The binder covered a mostly nonpolar patch of strands and loops, rich in leucine, isoleucine and proline, on an MD-2-related lipid-recognition domain-containing protein from mosquitoes (Culicidae). All structures and effects described here came from computation and remain unverified by experiment.

Target sequence: MYKFLLIAALVPAILAQTPVRQCPNGAGLPESVDINGCTTSPCPIQNGAPIQAVARGITSPVATNGMTSYIVIRLAGLQIPFPMPDGLEDACAVGTAPGTCPVSAGQTFDYTLDHEGQALALTGVTVQVEVGLRADDNSVIGCLLFDAQIVG

Starting minibinder, 69 residues: LEEYVRLAERKMDENGITHPVIREGVRTAVRLVVSNYESYGAKDKDAKAKAFIQMLIDQAKETQAAEAQ

The binder's second helix lay across target I80, F82, P83, L120 and L122, while its third helix met target G77 through I80. Each round made replacements in the parent, meaning the best design so far.

In round 1, the T28V+V33F+N36I+A60Y variant was predicted to bind the target worse. Binder V33 and N36 had rested on target P83, and N36 had hydrogen-bonded to its backbone. Isoleucine cannot make that side-chain bond, and the new rings may have crowded the interface, but the pose was too uncertain to tell. The starting design remained the parent.

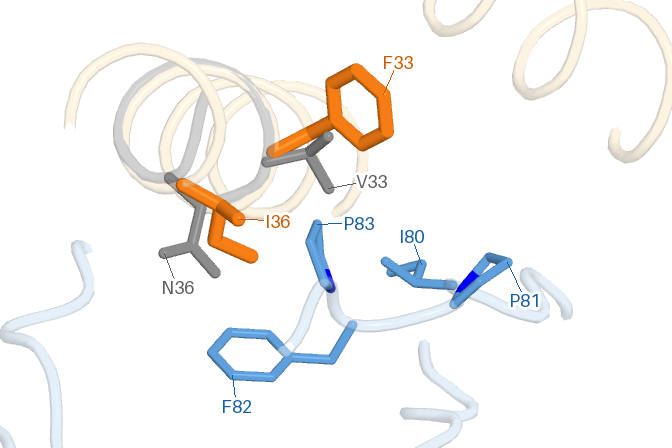
N36I and V33F overlaid on the parent's pose near target I80 to P83, with old side chains gray, new ones orange and target residues blue. Each close-up shows one of several predicted models, with close polar atoms joined by dashes; the description keeps to bonds found in a majority of the models.

In round 2, introducing G25D+L32S+F52L+M55F sharply lowered the predicted affinity. Binder L32 had leaned on target F82 and L120, and F52 on target I80. No reliable pose emerged. Shrinking both side chains and placing an aspartate near target leucines plausibly weakened the nonpolar packing.

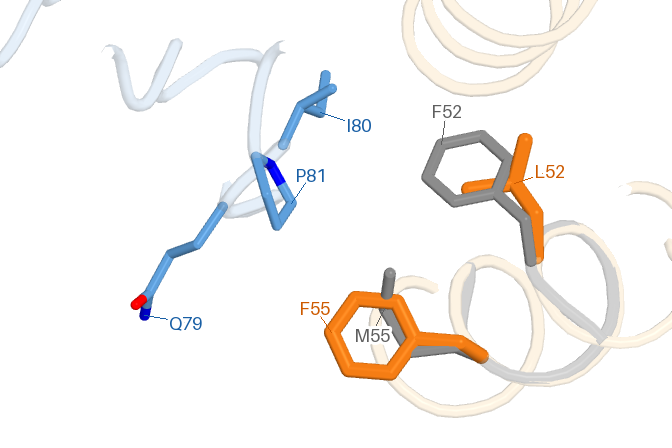
M55F and F52L overlaid on the parent's pose beside target Q79, I80 and P81.

With T28V+A29W+Y40M in round 3, the binder was expected to bind far less avidly. Binder A29 had sat against target I80, perhaps leaving no room for tryptophan, and methionine lacked the hydroxyl that let Y40 bond to the backbone of target M84. The model could not place the variant with confidence.

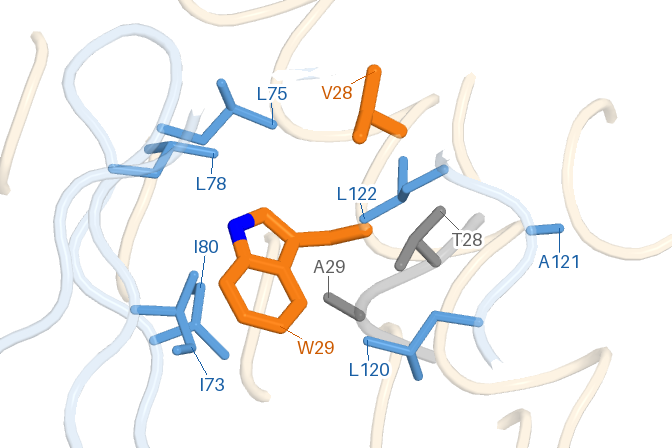
A29W and T28V among target L75, I80, L120 and L122.

Round 4 gave E3P+L32M+V33M, which was predicted to bind better and became the parent. Binder M32 gave up the leucine's contact with target F82 but kept L120 and reached I73, I80 and L122. M33 kept target P83 and added I80 and F82. Long, flexible methionines seemed to suit this uneven nonpolar surface, although no replacement was tested separately. Binder position 3 stayed off the interface. Elsewhere, binder T28 gained target V125, while N36 and Y40 stopped packing against target P83 and P85, respectively.

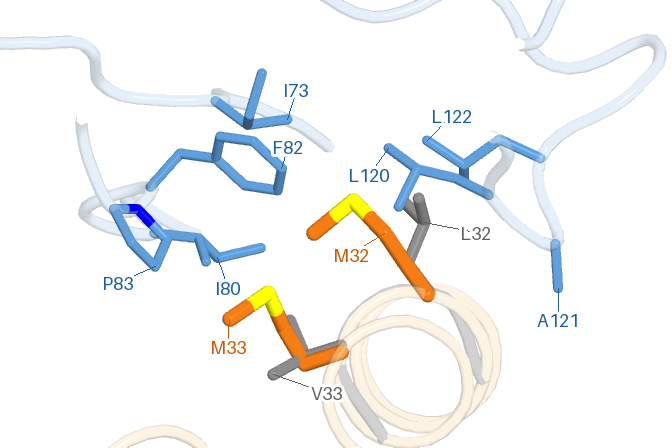
L32M and V33M near target I73, I80, F82, P83, L120 and L122, with the old binder overlaid on the new pose.

Introducing A29Y+R31P in round 5 greatly reduced the computed affinity. Tyrosine put a large ring where binder A29 had met target I80, and proline, replacing an arginine that only grazed target A121, tends to break a helix. Either could explain the lack of a dependable pose.

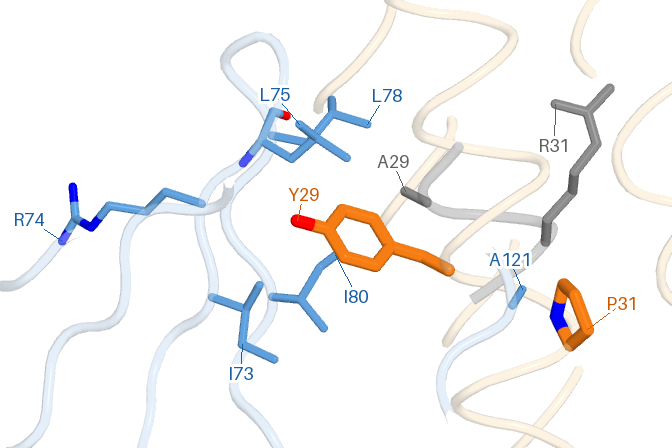
A29Y and R31P near target L75, I80 and A121.

With Y40E+Q59T in round 6, the binder was modelled as binding much less avidly. Binder Y40 had rested on target Q118, and Q59 had lain along target L78 and Q79, hydrogen-bonding to the latter's backbone. Threonine was probably too short to keep that bond, though the variant's placement was unresolved.

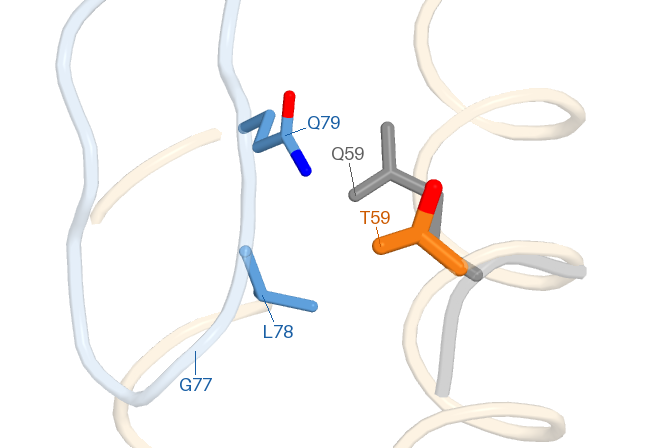
Q59T beside target G77, L78 and Q79.

The A29I+S39A+Y40L+Q59I variant of round 7 was predicted to bind far worse. It added branched bulk against target I80, removed the ring beside target Q118, and left binder position 59 unable to bond to target Q79. With no trustworthy pose, these effects could not be separated.

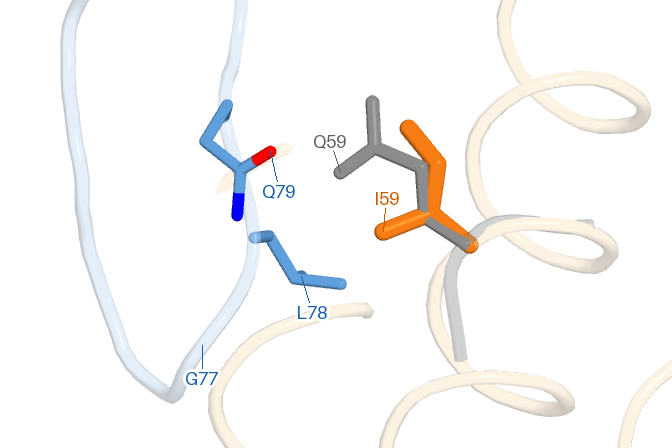
Q59I overlaid on the parent's pose beside target G77, L78 and Q79.

Introducing N36D alone in round 8 steeply lowered the predicted affinity. Binder N36 had only brushed target F82, P83, Q118 and L120. The aspartate settled against P83, but binder M33 lost target I80 and F82, and T28 lost target V125. Since the side chain hardly changed in size, the likely cost was a negative charge in largely nonpolar surroundings.

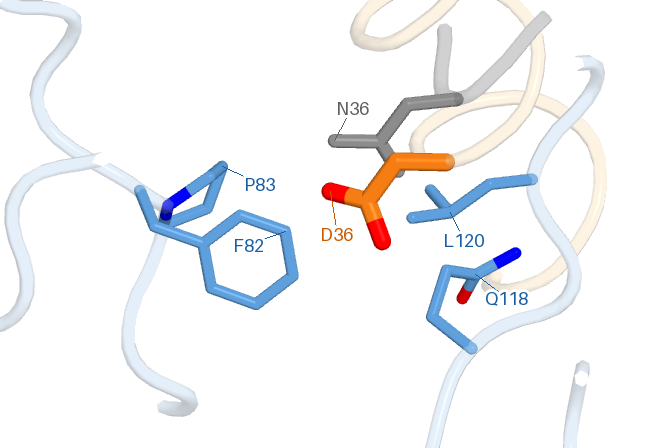
N36D among target F82, P83, Q118 and L120.

With N36K+Y40H+Q59L in round 9, the binder was expected to hold the target far more weakly. Lysine brought a positive charge toward target F82 and L120, histidine shrank the ring beside target Q118, and leucine forfeited the bond to target Q79. Any might have contributed, as no clear binding arrangement was found.

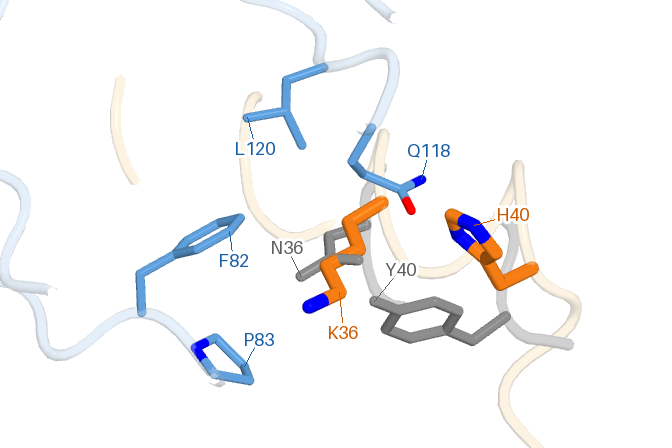
N36K and Y40H overlaid on the parent's pose near target F82, P83, Q118 and L120.

In round 10, the V26A variant was predicted to bind about as well as the parent, which was retained. Both valine and alanine merely skimmed target L78, suggesting that this binder position contributed little at that stage.

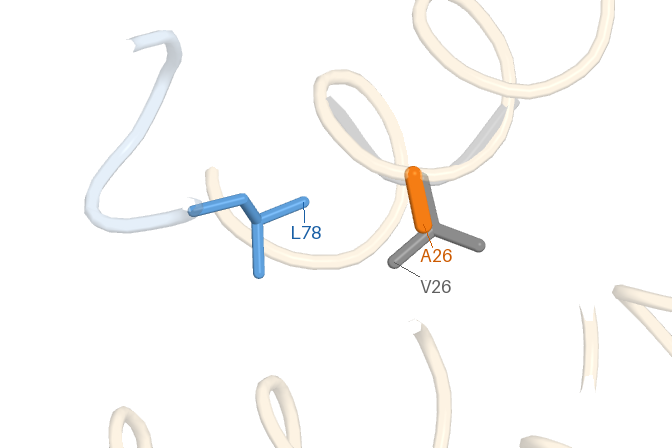
V26A beside target L78.

Introducing M32I+S39N+M55V in round 11 lowered the modelled affinity. Binder I32 met target F82 and L120, as the original leucine had, but lost I73, I80 and L122. V55 lost the methionine's contact with target P81, and N39 made no lasting contact. Binder M33 also left target I80 and F82, and T28 left target V125. The shorter, branched side chains apparently lacked methionine's reach.

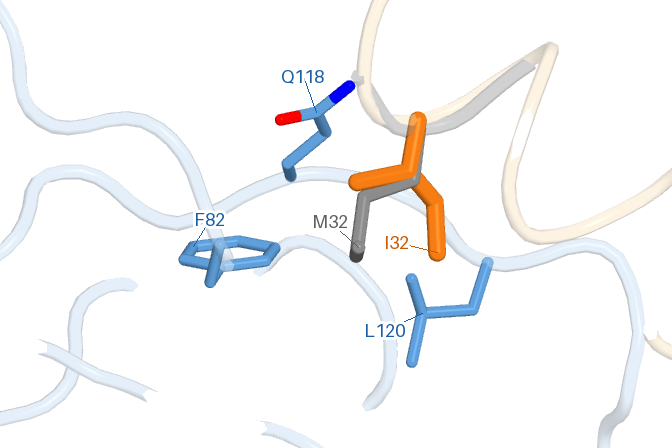
M32I near target F82, Q118 and L120, with the old binder overlaid on the new pose.

With N36D+F52Y in round 12, the binder was computed to bind much less avidly, and its position was uncertain. Tyrosine added a hydroxyl to the binder ring resting on target I80. However, N36D had already been very costly alone, so little could be inferred about F52Y.

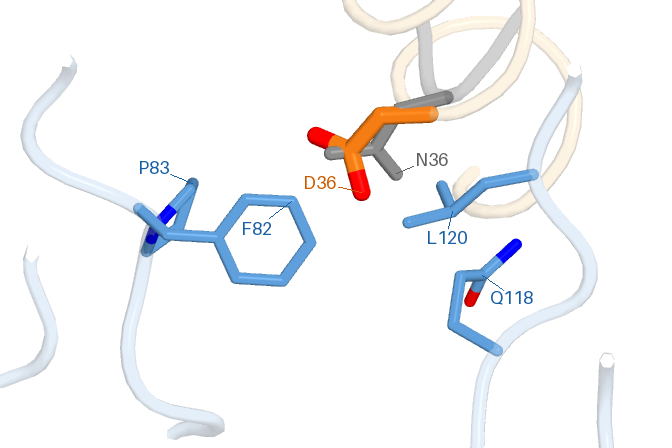
N36D overlaid on the parent's pose among target F82, P83, Q118 and L120.

The V26A+A29F+L56R variant of round 13 was predicted to bind far worse and found no convincing pose. V26A had been neutral alone, which pointed to the other replacements. Phenylalanine may have crowded target I80, and arginine put a charge where binder L56 had lightly touched target L78 and I80.

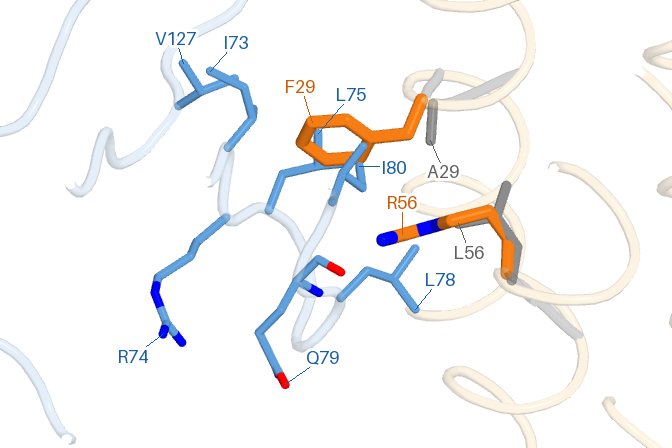
A29F and L56R overlaid on the parent's pose near target L75, L78 and I80.

Introducing N36F in round 14 raised the predicted affinity, and this variant became the parent. Where asparagine had only grazed target F82, P83, Q118 and L120, phenylalanine packed against them all, although binder M33 let go of P83. A broad, uncharged ring apparently filled a space that aspartate had suited poorly. The isoleucine of round 1 was also nonpolar, but it was smaller and came with other replacements.

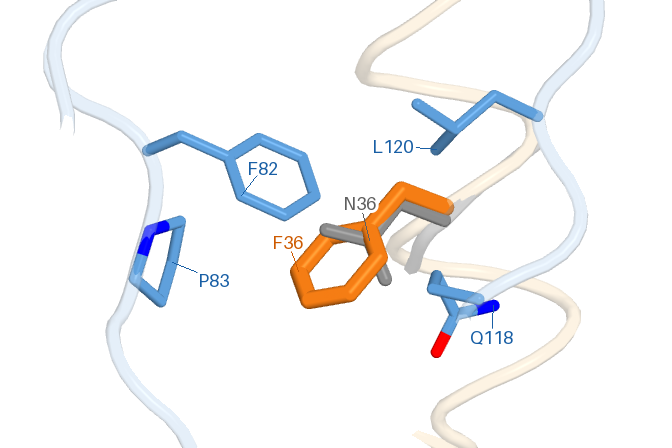
N36F among target F82, P83, Q118 and L120.

With T28I+T63L in round 15, the binder was expected to bind more avidly, and both replacements were carried forward. Binder I28 kept target L75 but lost V125. L63 traded the threonine's hydrogen bond to the backbone of target G77 for packing against that residue, and binder Q59 lost target L78. These contacts did not explain the gain, though both new side chains are more hydrophobic and favor helices more than threonine does.

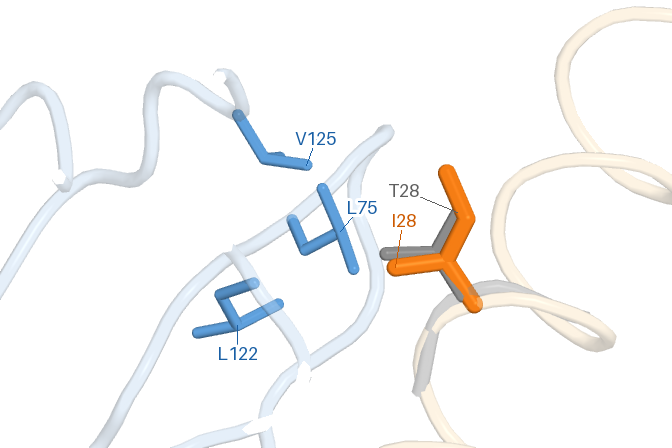
T28I near target L75, L122 and V125.

In round 16, the L1M+T18D+K45L+E67A variant was predicted to bind better and replaced the parent. None of these binder positions touched the target consistently, before or after, so any benefit was presumably indirect.

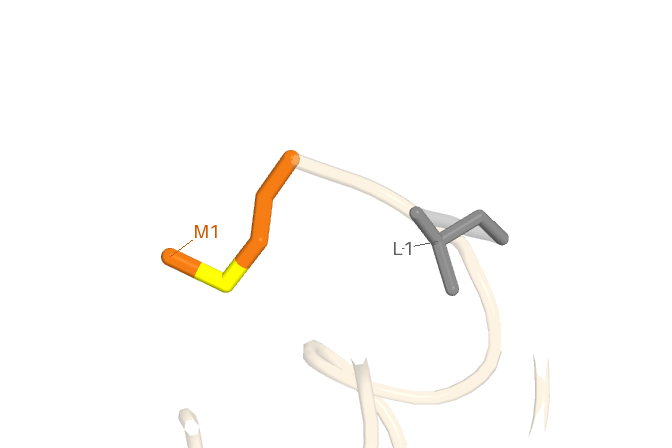
L1M, with the old binder overlaid on the new pose and no target residue close enough to draw.

That variant was the best overall, combining the replacements of rounds 4, 14, 15 and 16. It was predicted to bind far better than the starting design, with a confidently modelled interface.

Final sequence: MEPYVRLAERKMDENGIDHPVIREGVRIAVRMMVSFYESYGAKDLDAKAKAFIQMLIDQAKELQAAAAQ

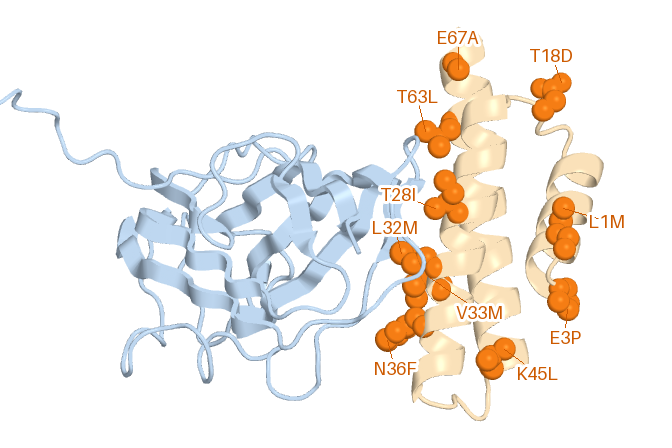
The final complex, with the target pale blue, the binder pale orange and side chains differing from the start as orange spheres.

Against this target, the predictions favored broad nonpolar coverage centered on target I80. On the binder's second helix, that meant flexible methionines at 32 and 33, spanning target I73, I80, F82, L120 and L122, and an aromatic ring at 36 against target F82, P83 and Q118, the only gain traced to a single replacement. Binder I28 covered target L75 and, in the final model, V125, while small A29 sat against target I80. On the third helix, the favored design had F52 on target I80, M55 on P81, L56 on L78 and L63 on G77 and L78, with Q59 supplying a hydrogen bond to the backbone of target Q79.

The predictions argued most directly against aspartate at binder position 36. They also disfavored variants that enlarged A29, shortened the side chain at 32, put proline within the second helix, or replaced Y40 or Q59, although those changes were only ever tried alongside others.